# Editing a nanobody against an Alteromonadaceae gamma-glutamylcyclotransferase

A helix-borne tryptophan, surrounded by tyrosines and charged side chains, marked the site on this target, a putative gamma-glutamylcyclotransferase from Alteromonadaceae. All structures here were modelled, and all binding effects were predicted from them rather than measured.

Target: MRFTGKQPFFCYGTLLLARYQRLLFAQRLPVTPATLYGWRMRLGYDGYRYISPAPHHRVTGGVIWLTPQQQQAADRWEDVPYYRRESLRVKARSRILNVQAYTRRFAKGRSCPPQLYSTHSAGRLTLRPFR

Starting nanobody, numbered sequentially: QVQLVESGGGLVQAGGSLTLSCVASGRTEFIPIIGWFRQAPGKEREFVAAIDLVNDFTNYADSVKGRFTISRDDAKNTVYLQMNSLKPEETAVYYCAASLRKYRSRDKDKYDYWGQGTQVTVSS

Here is the predicted structure of the unmutated complex.
Amino acid sequence: MRFTGKQPFFCYGTLLLARYQRLLFAQRLPVTPATLYGWRMRLGYDGYRYISPAPHHRVTGGVIWLTPQQQQAADRWEDVPYYRRESLRVKARSRILNVQAYTRRFAKGRSCPPQLYSTHSAGRLTLRPFR
Amino acid sequence: QVQLVESGGGLVQAGGSLTLSCVASGRTEFIPIIGWFRQAPGKEREFVAAIDLVNDFTNYADSVKGRFTISRDDAKNTVYLQMNSLKPEETAVYYCAASLRKYRSRDKDKYDYWGQGTQVTVSS
Repeated sequence: MRFTGKQPFFCYGTLLLARYQRLLFAQRLPVTPATLYGWRMRLGYDGYRYISPAPHHRVTGGVIWLTPQQQQAADRWEDVPYYRRESLRVKARSRILNVQAYTRRFAKGRSCPPQLYSTHSAGRLTLRPFR
Repeated sequence: QVQLVESGGGLVQAGGSLTLSCVASGRTEFIPIIGWFRQAPGKEREFVAAIDLVNDFTNYADSVKGRFTISRDDAKNTVYLQMNSLKPEETAVYYCAASLRKYRSRDKDKYDYWGQGTQVTVSS
């Protein structure tokens, strides 16, 4: 029997959406709601969200568990090292999890619009850009 | 695993319009990004436009903004490039390309699949 080394990834954008998951991972993945403190989500000039350090801010998102092959697909999609994959700690329910996340610590971008496009409460997460 | 076929090229006078089509076949449900590039004789292949097929976000080269529009028809597995107000210097072979990377890169090396190209000739 071969064990697969699934790892938890904190996601806040495309990787949480069913259409991207099917496209990248060939299946939908269960999403565990989670919050990353001390970081802020912004909209990159490339049209995609990113996160960077920001005291007193937080990012709401979700954790998915990826096989090694799915990790490779995620790294390719995120065009590593354009996004850096790094280890972070997130709060999921009452637990703290050590997770992988895709970040752009020094990227320039603009404020995300009001929370119309990035929510996981009640299972709704939308990629619709601001208007 | 994915094949891209361009069409719609031809001869047009300066100031005219053309619509290029890129028909995708094979495992098309796994392609998130489609872009257009062009190559004039003796020049490097250059970025024209790209679209993310999931969220419809688009990116255009500065030289074509306001004149070119990229769009798609999912039912036909087709991406279009509408080119208006064409200039003679836009004479080139136009290529459709697909990328598995979310970054809508202007870098041709980030595109994984390429069509054979369609010739566009803009006469004065």

That tryptophan, target W77, met binder P32 and I33 from CDR1 and K102 from CDR3, while CDR2 reached target Y20 and Y48. Each mutant was compared with its parent, the best design so far.

## L53Y, F57R and R101D

In CDR2, L53 grazed target R19 and F57 lay against target D46 and G47. In CDR3, R101 rested on target R76 and formed a salt bridge with target D79. Introducing these edits sharply decreased predicted affinity. No reliable pose emerged, but an aspartate facing target D79 would plausibly be repelled.

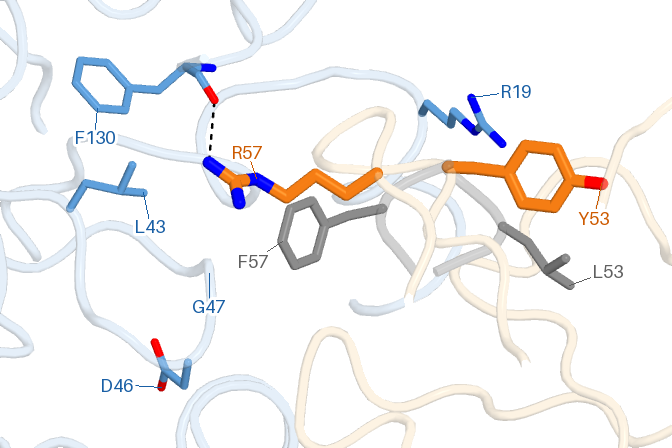
F57R and L53Y near target R19, D46 and G47, with old side chains gray, new ones orange and target residues blue. Only one of the repeated predictions is pictured each time, with dashes for its possible hydrogen bonds; only those that persist from model to model count as bonds in the text.

## F30V, D52S, R101F and Y103G

F30 touched target L23, D52 hydrogen-bonded to target Y20 and Y48, R101 paired with target D79, and Y103 leaned on target D46 and Y82. According to the prediction, this mutant held the target less well. Its placement was uncertain; losing a salt bridge and aromatic packing may both have mattered.

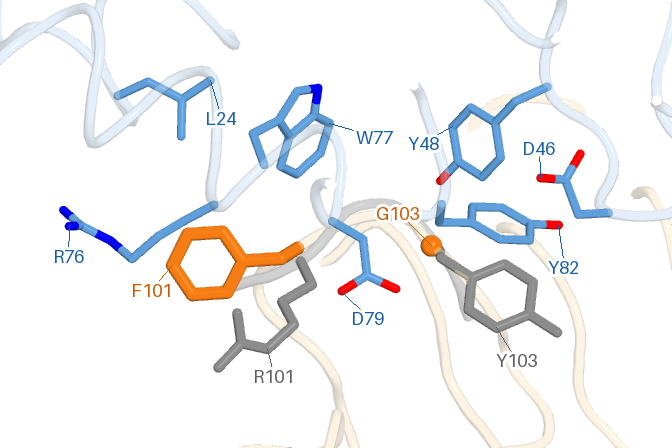
Y103G and R101F near target D46, R76, D79 and Y82.

## F30Y, L53Q, R101N and R104Y

F30 met target L23 and R101 engaged target R76 and D79, while L53 and R104 only brushed target R19 and D46, respectively. Per the model, the edits probably lowered affinity greatly. There was no dependable pose to inspect, though neutral asparagine could not have kept arginine's salt bridge.

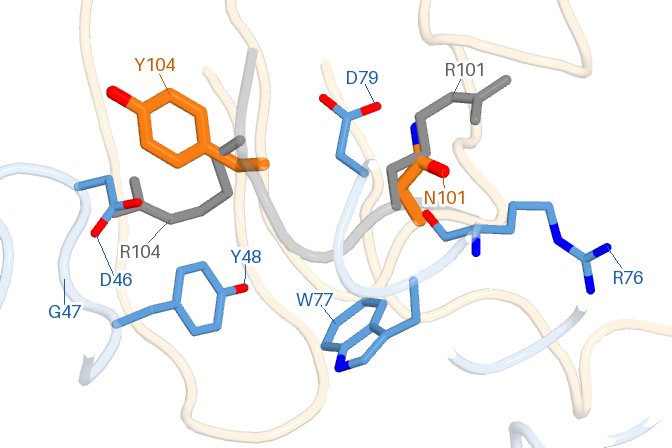
R101N and R104Y, laid onto the parent's pose, near target D46, R76 and D79.

## F57H and R101K

F57 covered target D46 and G47, and R101 spanned target R76 and D79. Predicted affinity declined steeply from the parent's, and no convincing pose remained. Since lysine kept the charge, either arginine's broad guanidinium group or the phenyl ring at binder position 57 presumably mattered, or both did.

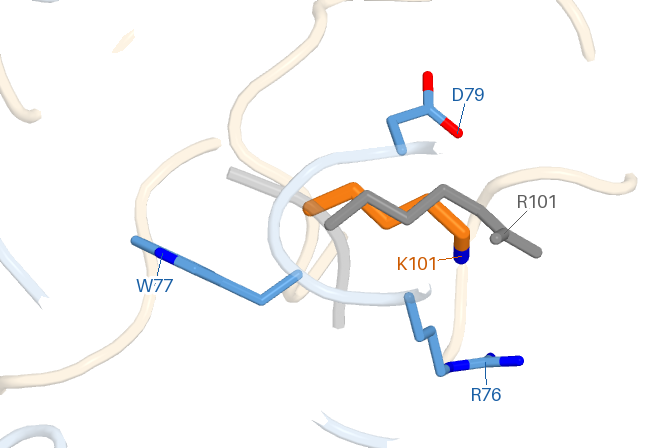
R101K beside target R76, W77 and D79.

## V54F, L100E, K102M and K110I

V54 touched target R19 and Y20, L100 met target R76, and K110 paired with target D79. K102 nestled among target Y48, W77, E78 and Y83, forming a salt bridge with the glutamate. These edits greatly decreased computed affinity and left the pose unresolved. Removing two lysines while adding an acid likely suited this acidic patch poorly.

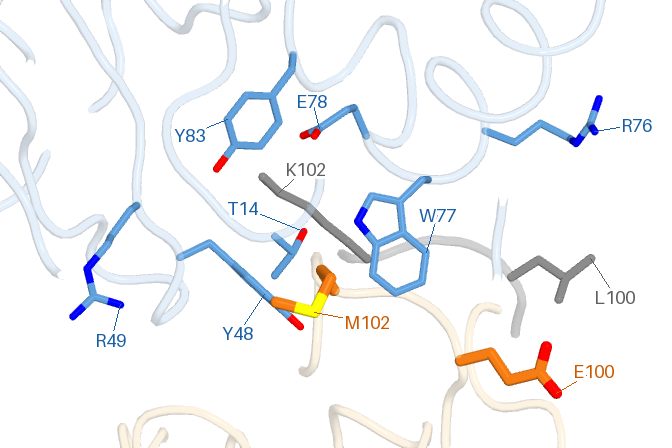
K102M and L100E among target Y48, R76, W77, E78 and Y83.

## I34V, D52S, D56G and Y103I

D52 hydrogen-bonded to target Y20 and Y48, and Y103 rested on target D46 and Y82; I34 and D56 had no persistent partners. The prediction had this mutant holding the target better, and it became the parent.

The nanobody shifted, setting I103 against target Y48, D79 and Y82, while S52 only skimmed target Y48. V54 traded target R19 for target Y48, and N55 hydrogen-bonded to the backbone of target D46. I33 and L100 lost their packing on target W77 and R76, respectively. Smaller side chains may have allowed a snugger fit, though no single edit could be credited.

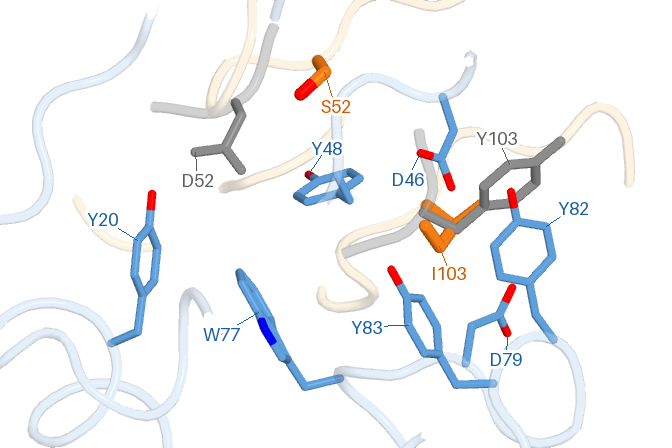
Y103I and D52S near target Y20, Y48, D79 and Y82.

## F57I and K102I

F57 now reached target F130 and R131 as well as D46 and G47. K102 still paired with target E78 amid the aromatic rings. The model suggested a large loss of affinity and gave no trustworthy pose. Short, branched isoleucine probably could not replace lysine's reach and charge.

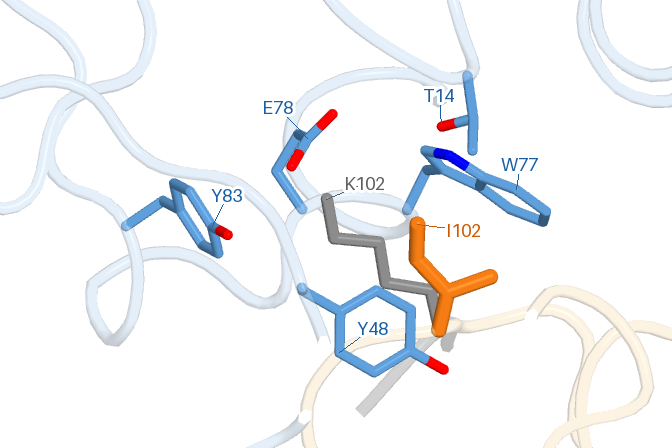
K102I among target Y48, W77, E78 and Y83.

## G56R, L100M, R101K and K102N

G56 had no stable contact, L100 grazed target W77, and R101 and K102 paired with target D79 and E78, respectively. Expected affinity fell far below the parent's.

N102 still met target Y48 and W77, but K101 merely brushed target R76, and both salt bridges vanished, a likely cause of the decline. R56 and M100 offered little contact, and I103 left target Y48 and Y82. New hydrogen bonds from binder S52 and R104 apparently did not compensate.

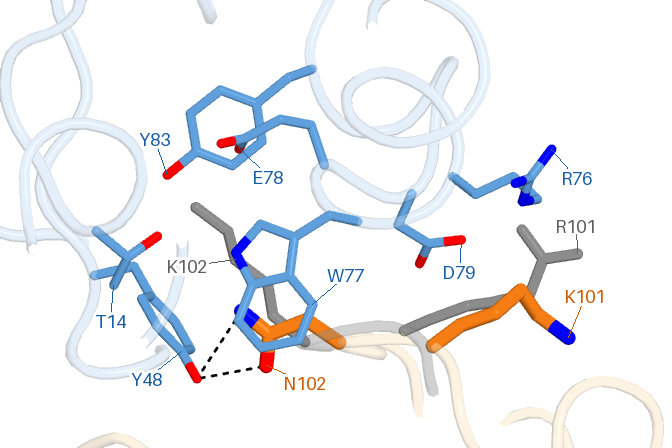
K102N and R101K near target Y48, W77, E78 and D79.

## F30S, P32A, T58I and I103Y

F30 lay on target L23, P32 on target W77, and I103 on target Y48, D79 and Y82; T58 had no regular partner. Introducing the edits decreased predicted affinity.

A32 kept its contact, but S30 scarcely reached target L23. Y103 hydrogen-bonded to target E78 and Y83, while K102 lost its backbone bond to target W77 and its packing against target Y83. The tyrosine may have gained its contacts at the lysine's expense.

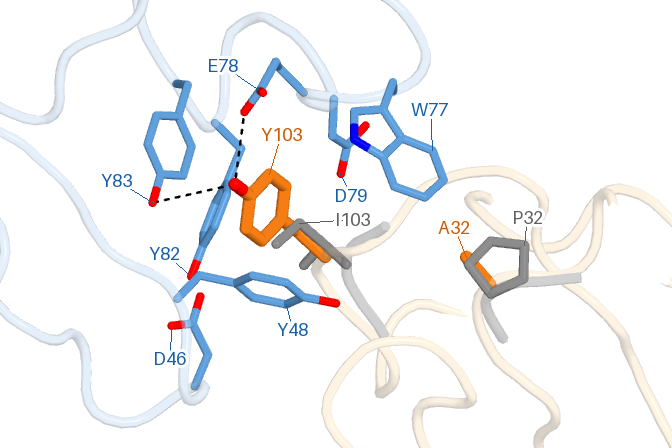
I103Y and P32A near target W77, E78, Y82 and Y83.

## P32A and I33V

P32 rested on target W77, whereas I33 no longer made a lasting contact. According to the prediction, the pair improved the binder's hold, and both edits were carried forward.

A32 stayed against target W77, now joined by binder V54, and S52 hydrogen-bonded to target Y48. Trimming CDR1 perhaps let CDR2 settle closer. P32A had also been in the preceding mutant, hinting that its companions caused that decline.

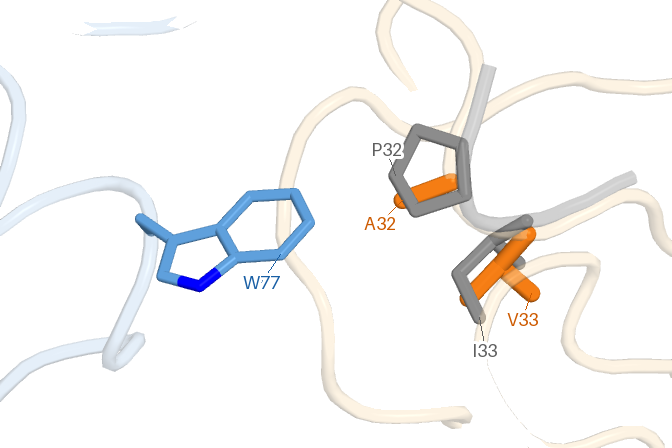
P32A and I33V beside target W77.

## K102R, R104E and K110S

K102 and K110 formed salt bridges with target E78 and D79, respectively, and R104 hydrogen-bonded to the backbone of target D46. Per the model, affinity probably dropped steeply, and the binder could not be placed reliably. Arginine may have fitted lysine's niche poorly, and the other edits removed positive charge near target acids.

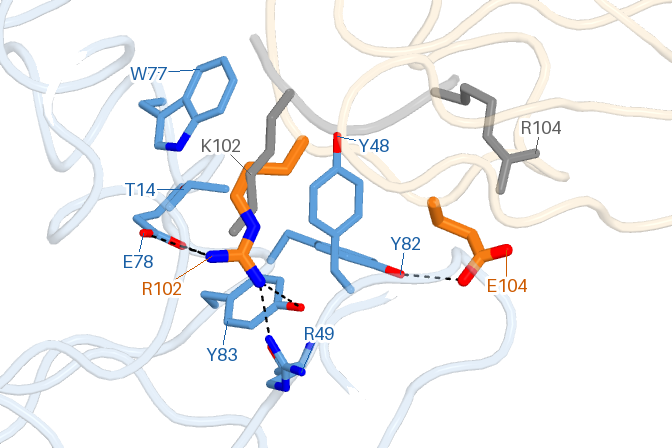
K102R and R104E near target Y48, W77, E78 and Y82.

## S52L, N55P and K110S

S52 hydrogen-bonded to target Y48 and N55 to the backbone of target D46 and G47, while K110 paired with target D79. Computed affinity showed a large decline from the parent's.

The binder moved, with L52 against target G47 and Y48, P55 against target F130, and S110 disengaged. V54 left target Y48 and W77. Proline cannot donate asparagine's hydrogen bonds, which plausibly compounded the lost salt bridge.

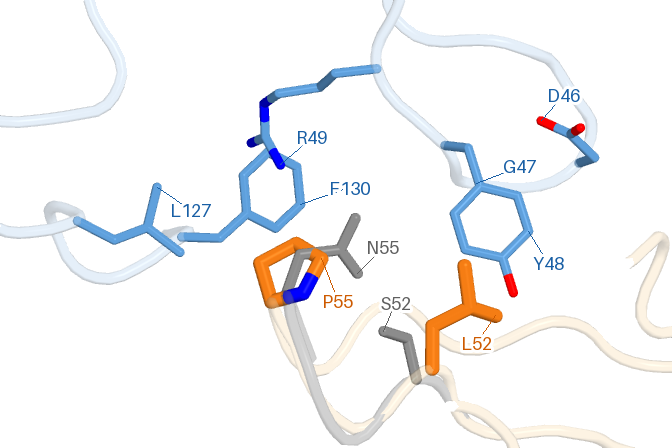
N55P and S52L near target G47, Y48 and F130, with the parent laid onto the new pose.

## F57V, L100S and R104V

F57 covered target D46 and G47, L100 brushed target W77, and R104 bonded to the backbone of target D46. Introducing these edits increased predicted affinity, and this mutant became the parent.

V57 still touched target D46, V104 made no consistent contact, and S52 lost its bond to target Y48. Target R76 gained a hydrogen bond from S100 and a salt bridge from binder D112. These polar partners may have outweighed both the losses and the like charge of binder R101 nearby.

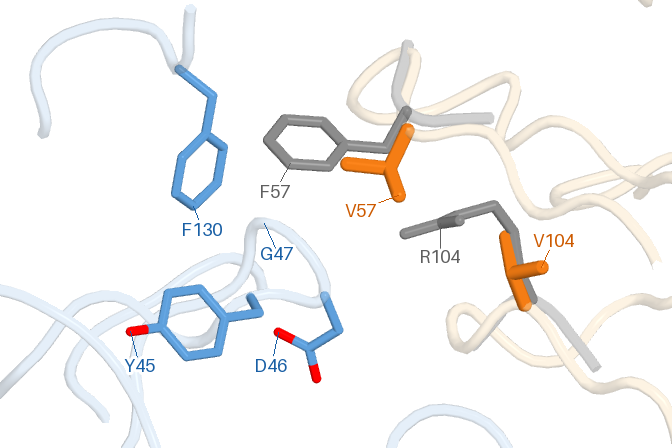
F57V and R104V near target Y45, D46 and G47.

## F30R, S52I, R101S and K102I

F30 lay against target L23, S52 grazed target Y48, and R101 and K102 held target D79 and E78, respectively. The prediction made this mutant far worse at holding the target, with no credible pose. Stripping both charges from CDR3 was a likely cause, although the other edits could have contributed.

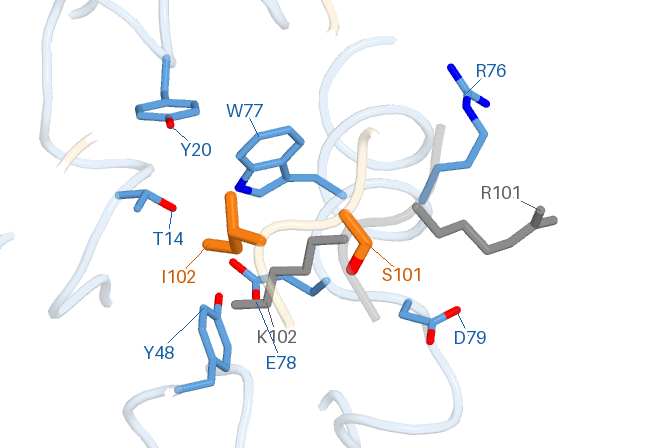
K102I and R101S near target R76, W77, E78 and D79.

## A32Y, N55E and S100R

A32 touched target W77, N55 bonded to the backbone of target D46 and G47, and S100 bonded to target R76. Per the model, the edits probably lowered affinity by a wide margin.

Y32 spread across target Y20, L23 and W77, perhaps displacing V54, which left target Y48 and W77. E55 touched target Y48 but made neither backbone bond. R100 only skimmed target W77, and R101 lost its packing on target R76, possibly through repulsion among the arginines.

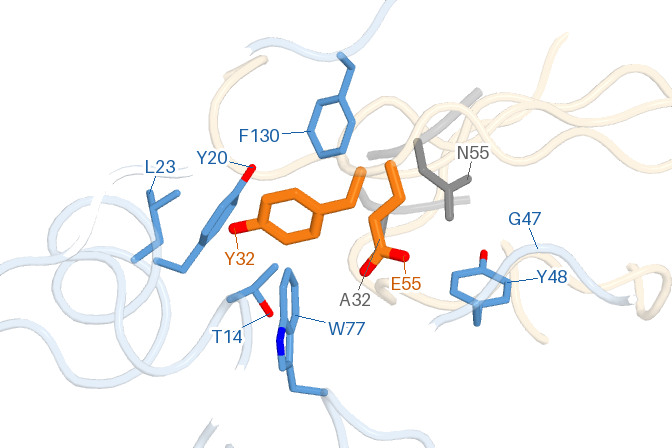
N55E and A32Y near target Y20, L23, G47, Y48 and W77.

## What the target wants from a binder

The best design carried P32A, I33V, I34V, D52S, D56G, F57V, L100S, Y103I and R104V, and was predicted to bind far better than the starting nanobody.

Final sequence: QVQLVESGGGLVQAGGSLTLSCVASGRTEFIAVVGWFRQAPGKEREFVAAISLVNGVTNYADSVKGRFTISRDDAKNTVYLQMNSLKPEETAVYYCAASSRKIVSRDKDKYDYWGQGTQVTVSS

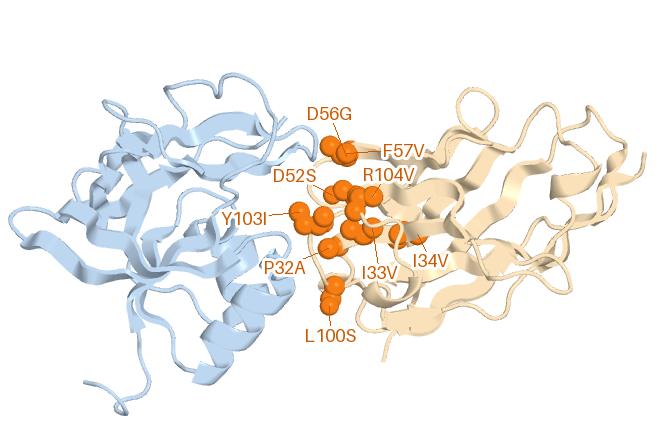
The final complex, with the target pale blue, the binder pale orange and side chains that differ from the start as orange spheres.

The predictions favored a CDR3 that answered the target's charges: K102 reaching between aromatic rings to target E78, R101 and K110 pairing with target D79, and polar S100 and acidic D112 meeting target R76. Around these, they favored compact nonpolar side chains, with A32 on target W77, V54 across target Y20, Y48 and W77, and I103 against target Y48 and Y82. Aromatic F30 covered target L23, and the amide-bearing N55 bonded to the backbone of target D46 and G47.

Every mutant that replaced binder R101 or K102 fared worse in the predictions, even with the charge conserved, as did those that replaced F30, N55 or K110, or put an aromatic ring at binder position 32 or 54. Because edits always came in groups, these preferences remained inferences. Overall, the predictions favored preserving the salt bridges and backbone hydrogen bonds while trimming the side chains around them.